# A minibinder for a clostridial sigma-24 subunit

The surface our binder covered was a set of helices on the ECF subfamily RNA polymerase sigma-24 subunit from Clostridium. One patch lay in the N-terminal half of the chain and another in the C-terminal half, each mixing hydrophobic and charged side chains.

Here is the target: MDTSQLVRKAKGGDDKAFSKLIEVIQEKLYITAYSYVGNREDALDIVSEGVCRAYTSIKKLKNEALFNTWITRIVINLSIDVYKKNKKKAQSAYEENDQGYIEEHDERIDLNKAIEALDPKYKIILQMKYYEGLTLAEIAKTLEIPLGTIKSSLNKALNILRLELKEEVLE

And here is the 65-residue starting binder, our first parent: RSALSLLPSNGMTSDYFYDLFAKKFGKMSDDEIKKKFYKKMKKNILKDVLNGDDDDDDDDEEEEE

The two are predicted to dock like this:
């Protein structure tokens, strides 16, 4: 049964159809939330709330084929809200969470490490574009940041990664 | 109509979904989650990083005719 059929059944009150929709995408939703907030407890809160919101509002989804994109956006929005709240608390208390290590390493740079070391604003944009598949316009709307700022931030982030990747890949 | 007795007594609640996700992903280590995230993200990023900048394809125009 394809996504559109399951969504139509879920709109009609078929909770088993809704559960099947979630079963297919649940890993992506959890990884999405975890990647924004960095801890399991917040990620579980986010996905449970996001799925619950999707359940109560599924009749608003006009294009049933877009269910996966639609619910992912709900989870992203909740994740960004939690991320902003956590960032605000860190600003008032004291910014404690650093990597805790000095980058003394071999000359081999793992791309995963390079992404992890980026300023969080760049990492969020990369995640939204390359993990979630959002357009730059969608990212700008979701983050409430001007599109030009998103484009320049993306370019800056990619250039940082190019320098790190060039050192590793070219060797 | 009712096969509602097949559902949780309160239906599809936030607590129901919390338990669903916790049961499935509560055993998954944080490192495994990060590995899956970076595997997908790295695959998609490498295309743009290796091929240079083409933010012109991701421009801000939304003109639909």
């Amino acid at each position: 049964m394809d996504t559109s059929q399951l969504v139509r059944k879920a709109k009609g009150g078929d909770d088993k159809a809704f559960s099947k929709l979630i079963e297919v995408i649940q890993e992506k939703l959890y990884i999405t939330a975890y990647s924004y907030v960095g801890n399991r407890e917040d990620a579980l809160d986010i996905v449970s709330e996001g799925v619950c919101r999707a359940y109560t509002s599924i009749k608003k989804l006009k294009n049933e084929a877009l269910f996966n994109t639609w619910i992912t956006r709900i989870v992203i929005n909740l994740s960004i809200d939690v991320y902003k709240k956590n960032k605000k608390k860190a600003q008032s208390a004291y910014e404690e969470n650093d990597q805790g290590y000095i980058e003394e390493h071999d000359e081999r740079i793992d791309l995963n490490k390079a992404i992890e070391a980026l300023d969080p604003k760049y990492k969020i944009i990369l995640q939204m574009k390359y993990y979630e598949g959002l357009t730059l316009a969608e990212i700008a709307k979701t983050l409430e940041i001007p599109l030009g700022t998103i484009k320049s931030s993306l370019n800056k982030a990619l250039n940082i990664l190019r320098l790190e990747l060039k050192e590793e890949v070219l060797e | 109509r009712s096969a509602l007795s097949l559902l949780p007594s309160n239906g599809m609640t936030s607590d129901y979904f919390y338990d669903l996700f916790a049961k499935k992903f509560g055993k998954m280590s944080d490192d495994e989650i990060k590995k899956k995230f970076y595997k997908k993200m790295k695959k998609n990023i490498l295309k743009d990083v290796l091929n240079g900048d083409d933010d012109d394809d991701d421009d801000d125009e939304e003109e639909e005719e």

All the structures and binding outcomes here were computed, and none was measured. Each variant was compared with its parent, the best design so far. Mutated residues always belong to the binder, and the partners they touch to the target.

## 1. Positions 12, 14, 25 and 37

We began with Met12→Leu, Ser14→Ala, Phe25→Met and Phe37→Tyr. On the target, Met12 had touched Asp15 and Tyr55; Ser14, Cys52; Phe25, Gln26, Glu27 and Tyr30; and Phe37, Ile31, Ser35, Gln127 and Tyr131. The variant came out behind in the prediction and was dropped. Tyr37 added a hydrogen bond to Gln127, but Ala14 only grazed the surface and Met25 lost Gln26. Thinner packing may have outweighed the new bond.

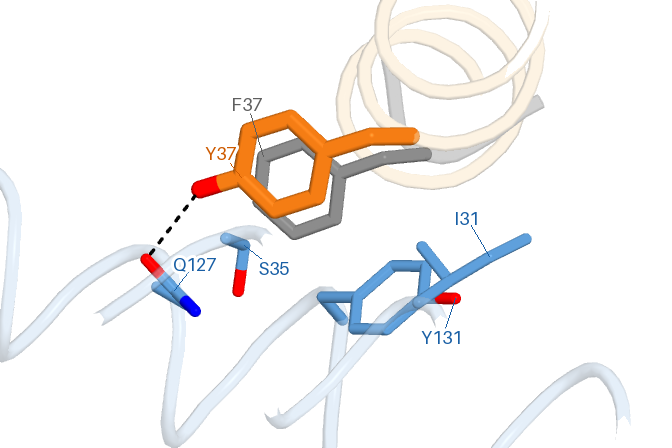
Phe37→Tyr, old side chain gray and new orange, with target Ile31, Ser35, Gln127 and Tyr131 in blue. Here and below, any dashes link polar atoms that lie close in one sampled model; the description keeps to bonds found in a majority of the models.

## 2. Position 60

Asp60→Ser changed a tail residue with no lasting partner. Predicted affinity held level, and the parent stayed. Serine found no partner either.

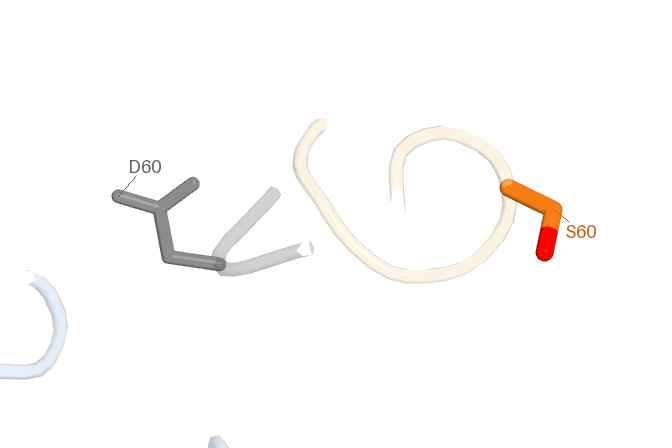
Asp60→Ser, with the old binder overlaid on the new pose and no target residue near enough to draw.

## 3. Position 18

Tyr18→Lys replaced a first-helix ring lying against target Leu44, Asp45 and Ser48. The modelled interaction was about as strong, so we kept the parent. Lysine formed salt bridges with Glu41 and Asp45 while still touching Leu44 and Ser48, perhaps an even trade of aromatic packing for charge pairing.

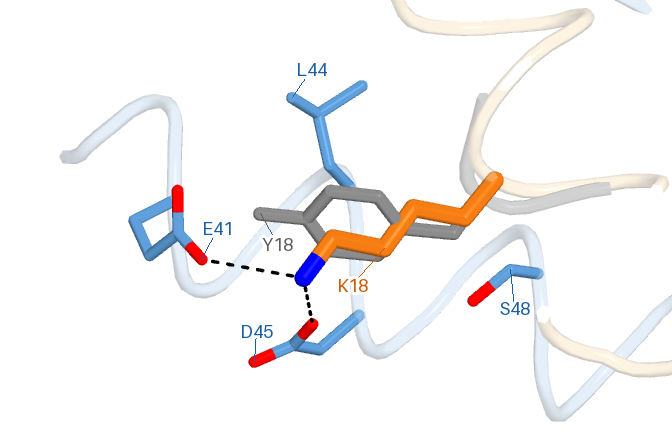
Tyr18→Lys beside target Glu41, Leu44, Asp45 and Ser48.

## 4. Positions 18, 42, 50 and 60

Next came Tyr18→Arg, Lys42→Tyr, Leu50→Ile and Asp60→His. Lys42 had rested on target Leu111, and Leu50 had brushed Leu165. The prediction was a tie, leaving the parent in place. Arg18 paired with Glu41 and Asp45, and Tyr42 additionally reached Arg108 and Asn112, while Ile50 and His60 had no steady partners. More contacts brought no evident benefit.

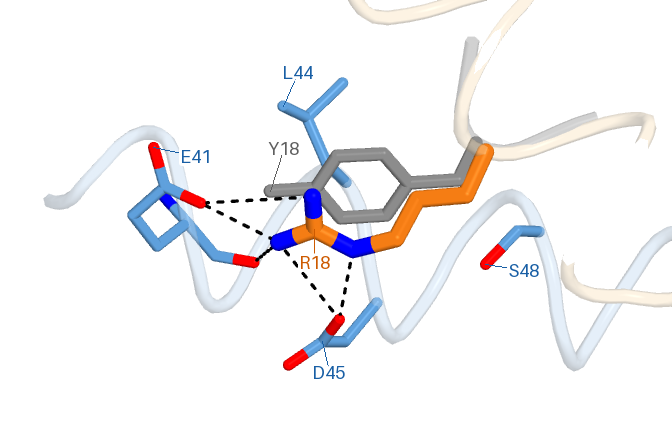
Tyr18→Arg with target Glu41, Leu44, Asp45 and Ser48.

## 5. Positions 12, 37, 38 and 40

This variant combined Met12→Ala, Phe37→Arg, Tyr38→Asn and Lys40→Ser. In the second helix, Phe37 had spanned both patches, Tyr38 had met target Asn112, Ile115 and Glu116, and Lys40 had touched Tyr131. Predicted affinity scarcely moved, and the parent remained. Ala12 lost contact, but Arg37 formed a salt bridge with Glu116, and Asn38 hydrogen-bonded to Asn112 and Glu116. These polar links possibly offset lost packing.

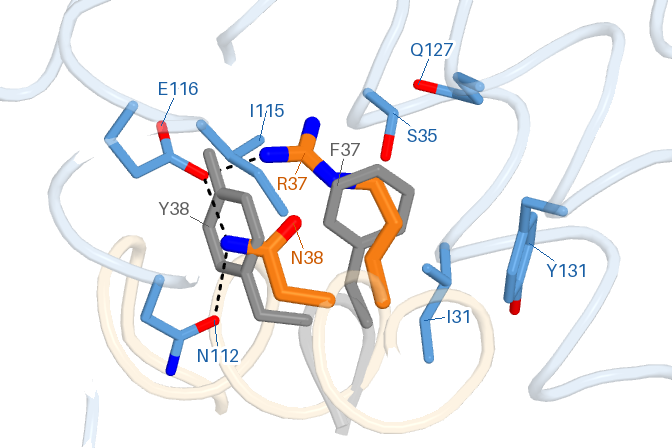
Phe37→Arg and Tyr38→Asn amid target Ile31, Asn112, Glu116, Gln127 and Tyr131.

## 6. Position 53

Asp53→Glu lengthened a loop residue that had a salt bridge with target Arg162. The variant drew level in the prediction and was set aside. The bridge disappeared, suggesting it had contributed little.

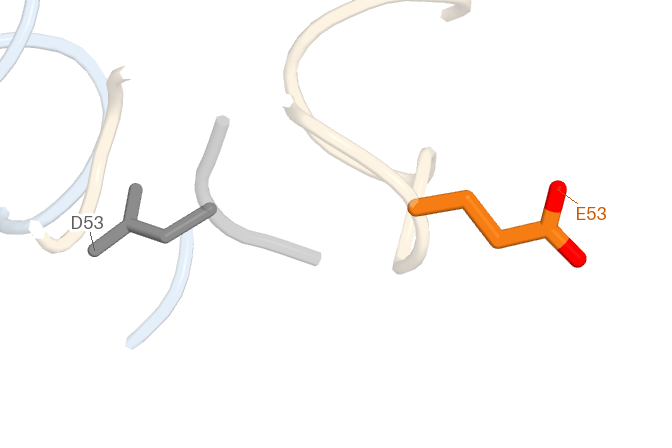
Asp53→Glu, old binder overlaid on the new pose, with no target residue close enough to show.

## 7. Positions 13, 17, 45 and 62

Here we had Thr13→Val, Phe17→Trp, Ile45→Leu and Glu62→Ile. Thr13 had grazed target Cys52; Phe17 had met Phe18, Ser48, Val51 and Cys52; Ile45 had met Ile115, Leu126, Tyr130 and Leu161; Glu62 was free. Predicted binding was much the same, and the parent stood. Trp17 reached Ser19 and Ile22 and Val13 covered Cys52, but Leu45 lost Leu126 and binder Met12 came away. Gains and losses may have cancelled.

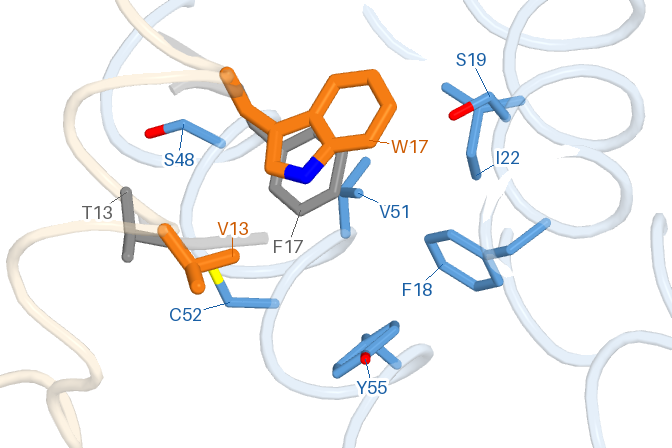
Phe17→Trp and Thr13→Val near target Phe18, Ile22, Val51 and Cys52.

## 8. Positions 21, 26, 41 and 59

Phe21→Val came with Gly26→Ala, Met41→Trp and Asp59→Gln. Phe21 had nestled among target Ile22, Gln26, Tyr30, Val47 and Val51, and Gly26's backbone had hydrogen-bonded to Arg40. Met41 had touched Leu126 and Gln127, and Asp59 had skimmed Lys151. Predicted affinity fell sharply, and the variant was discarded. Val21 reached only Leu44 and Val47, Ala26 lost the bond, and Trp41 spread wider while binder Asn44 left Tyr130. An underfilled hydrophobic site or crowding by tryptophan could be responsible.

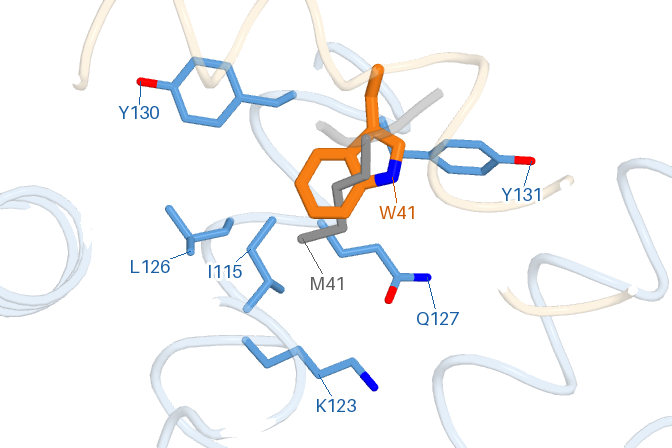
Met41→Trp against target Ile115, Leu126, Gln127, Tyr130 and Tyr131.

## 9. Positions 12, 25, 28 and 30

Then came Met12→Ser, Phe25→His, Met28→Gly and Asp30→Phe. Met12 and Phe25 had their original partners, Met28 had brushed target Glu27, and Asp30 had hydrogen-bonded to Tyr34. This was expected to be a much weaker binder and went no further. The pose shifted: Ser12 and Gly28 made no steady contact, and His25 lost Tyr30, which Phe30 now touched. Rearranging this junction between helices may have unseated the first one.

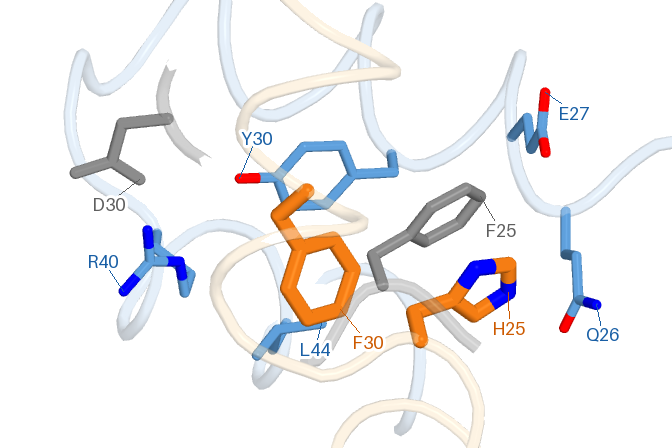
Phe25→His and Asp30→Phe near target Gln26, Glu27, Tyr30 and Arg40, with the old binder overlaid on the new pose.

## 10. Positions 16, 18, 24 and 30

We moved to Tyr16→Trp, Tyr18→Phe, Lys24→Gln and Asp30→Asn. Tyr16 had no regular partner, while the others had touched target Leu44, Gln26 and Tyr34 respectively. The variant came out far behind in the prediction and was dropped. No reliable placement emerged, so contacts cannot explain why such conservative changes cost so much.

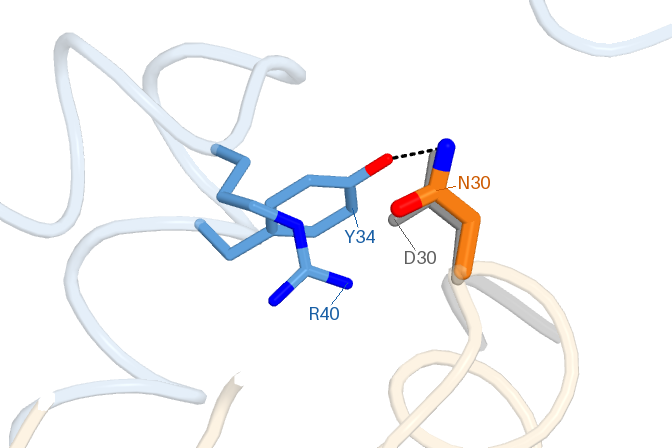
Asp30→Asn with target Tyr34 and Arg40.

## 11. Position 25

Phe25→Leu removed the ring facing target Gln26, Glu27 and Tyr30. Predicted affinity was essentially unchanged, and we retained the parent. Leucine kept all three partners, so aromaticity seemed unnecessary here.

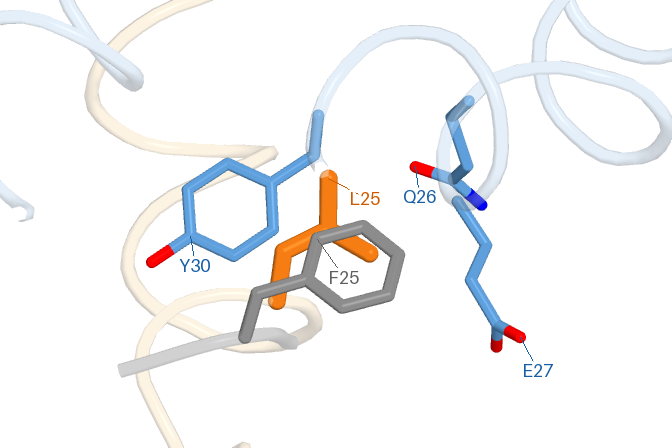
Phe25→Leu facing target Gln26, Glu27 and Tyr30.

## 12. Positions 18, 22, 30 and 42

Tyr18→Arg returned alongside Ala22→Leu, Asp30→Arg and Lys42→Arg. Tyr18 and Ala22 had both touched target Leu44, Asp30 had bonded to Tyr34, and Lys42 had met Leu111. The modelled interaction got stronger, and this became the parent. Arg18 bridged to Glu41 and Asp45, Leu22 covered Leu44, Arg42 kept Leu111, and Arg30 gave up the hydrogen bond. Charge pairing plus a larger hydrophobic side chain may have helped, but no mutation was isolated, and Arg18 had made the same contacts in variant 4 with no net gain.

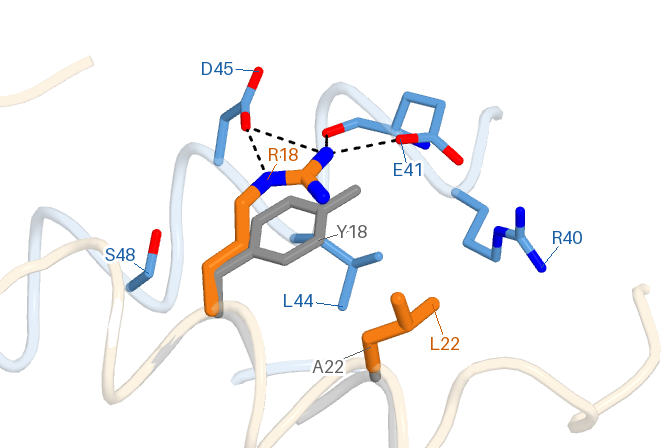
Tyr18→Arg and Ala22→Leu by target Glu41, Leu44, Asp45 and Ser48.

## 13. Position 60

Asp60→Asn neutralized a residue that, in this parent, paired with target Lys151. Predicted binding stayed about even, and the mutation was not kept. Asparagine lost the salt bridge, which was probably too peripheral to matter.

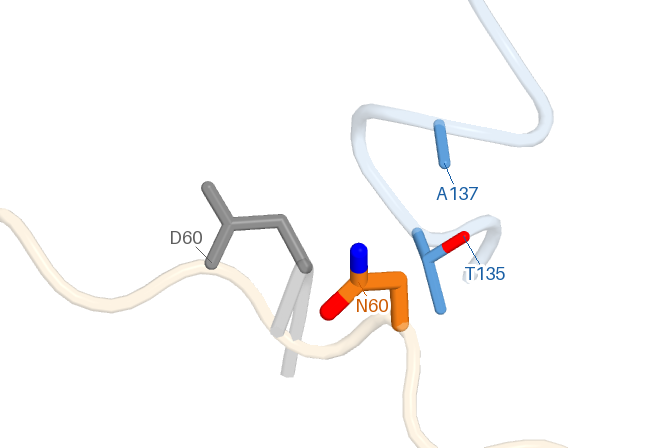
Asp60→Asn near target Thr135 and Ala137, old binder overlaid on the new pose.

## 14. Position 54

Asp54→Pro altered a loop residue with no stable partner. The prediction showed no real difference, so the parent continued. Proline touched target Leu154 and Leu158 and gained a backbone hydrogen bond to Lys129; why these brought nothing is unclear.

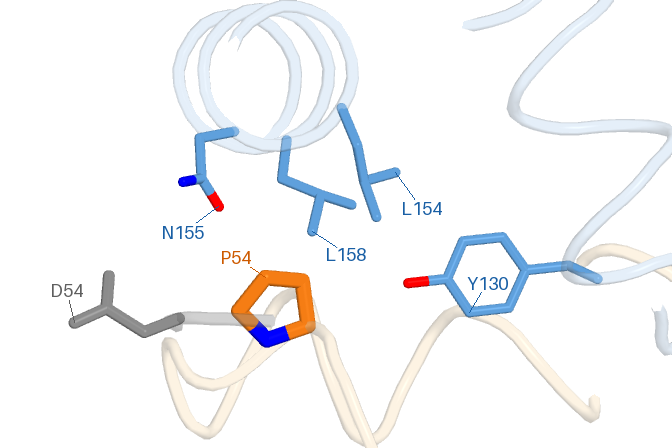
Asp54→Pro beside target Tyr130, Leu154, Asn155 and Leu158, with the old binder overlaid on the new pose.

## 15. Position 7

Leu7→Asn changed a loop residue that had touched target Asp15 at the start but no longer did. Predicted affinity stayed put, as did the parent. Asparagine also remained unengaged.

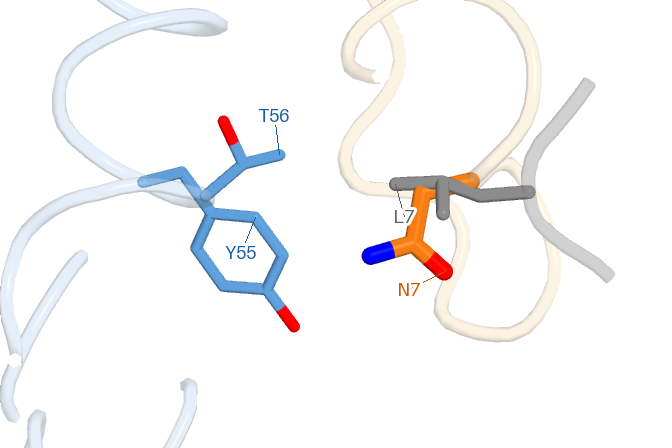
Leu7→Asn near target Tyr55 and Thr56.

## 16. Position 28

Met28→Glu replaced a loop side chain now resting on target Glu27 and Tyr30. The modelled interaction got weaker, and methionine stayed. Glutamate lost that packing and sat close to Glu27, where like charges probably repelled.

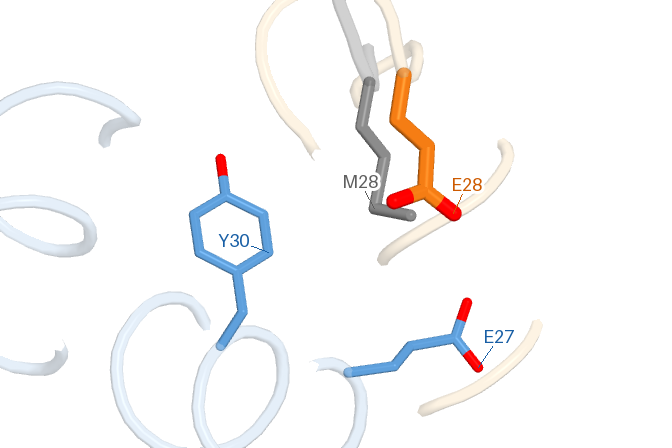
Met28→Glu next to target Glu27 and Tyr30.

## 17. Position 45

Ile45→Gly removed a loop side chain lying on target Ile115, Leu126 and Tyr130. The variant came out ahead in the prediction and became the parent. Glycine only brushed Tyr130, but the pose shifted and binder Leu46 moved onto that ring. A smaller, more flexible linker may have let the third helix settle better.

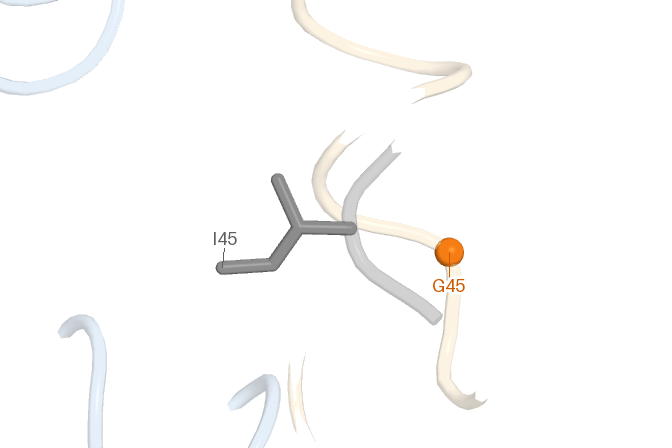
Ile45→Gly, with the old binder overlaid on the new pose and no target residue within drawing range.

## 18. Positions 25, 38, 41 and 44

Phe25→Gly joined Tyr38→Ser, Met41→Ile and Asn44→Phe. Phe25 had met target Gln26, Glu27 and Tyr30; Tyr38, Asn112, Ile115 and Glu116; Met41, Leu126, Tyr130 and Tyr131; and Asn44 had hydrogen-bonded to Tyr130's backbone. Predicted affinity fell steeply, and the parent was kept. The binder found no dependable position, plausibly because both patches were disturbed at once.

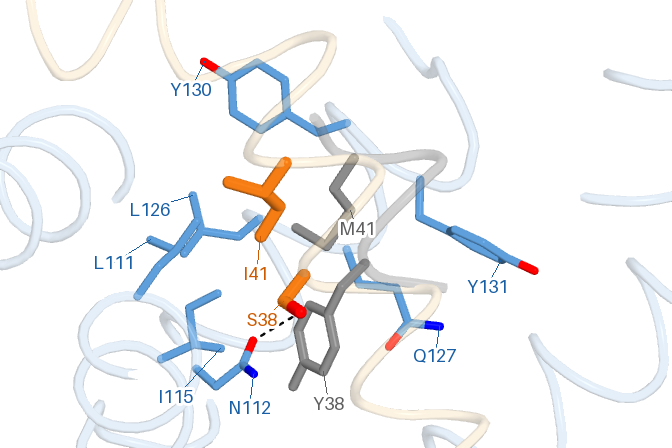
Met41→Ile and Tyr38→Ser among target Asn112, Ile115, Leu126, Tyr130 and Tyr131.

## What this target wants

The best design was variant 17, carrying Tyr18→Arg, Ala22→Leu, Asp30→Arg, Lys42→Arg and Ile45→Gly. It was expected to be a stronger binder than the start, and its interface was confidently modelled.

Its sequence: RSALSLLPSNGMTSDYFRDLFLKKFGKMSRDEIKKKFYKKMRKNGLKDVLNGDDDDDDDDEEEEE

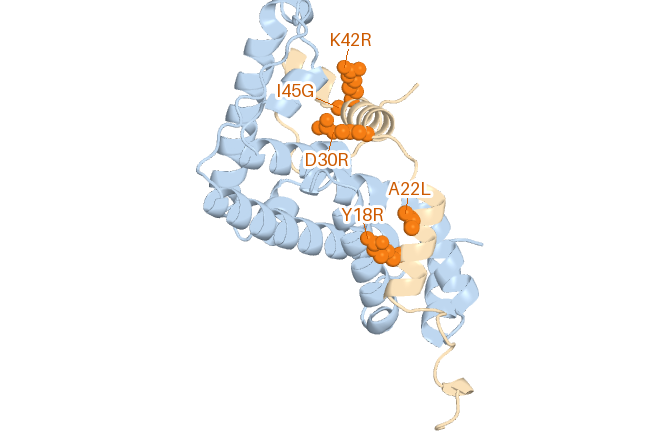
The final complex, target pale blue and binder pale orange, with side chains changed from the start as orange spheres.

On the N-terminal patch, the predictions favor aromatics at binder positions 17 and 21 around target Val51, and phenylalanine or leucine at 25 against Tyr30. Arg18 facing the target's acids and Leu22 on its Leu44 were favored only as part of a group.

Binder Ile33 and Phe37 covered target Ile31, while Tyr38, Met41, Asn44, Leu46 and Leu50 held the C-terminal patch, largely around Tyr130. Here the predictions favor mostly hydrophobic side chains, a hydrogen-bonding residue at 44, and glycine over isoleucine at 45.

They disfavor glutamate at binder position 28, beside target Glu27. Shrinking binder Phe21, stripping Phe25 and replacing Met41 all look risky, though each was tried only with other mutations. Single changes in the acidic tail made little predicted difference.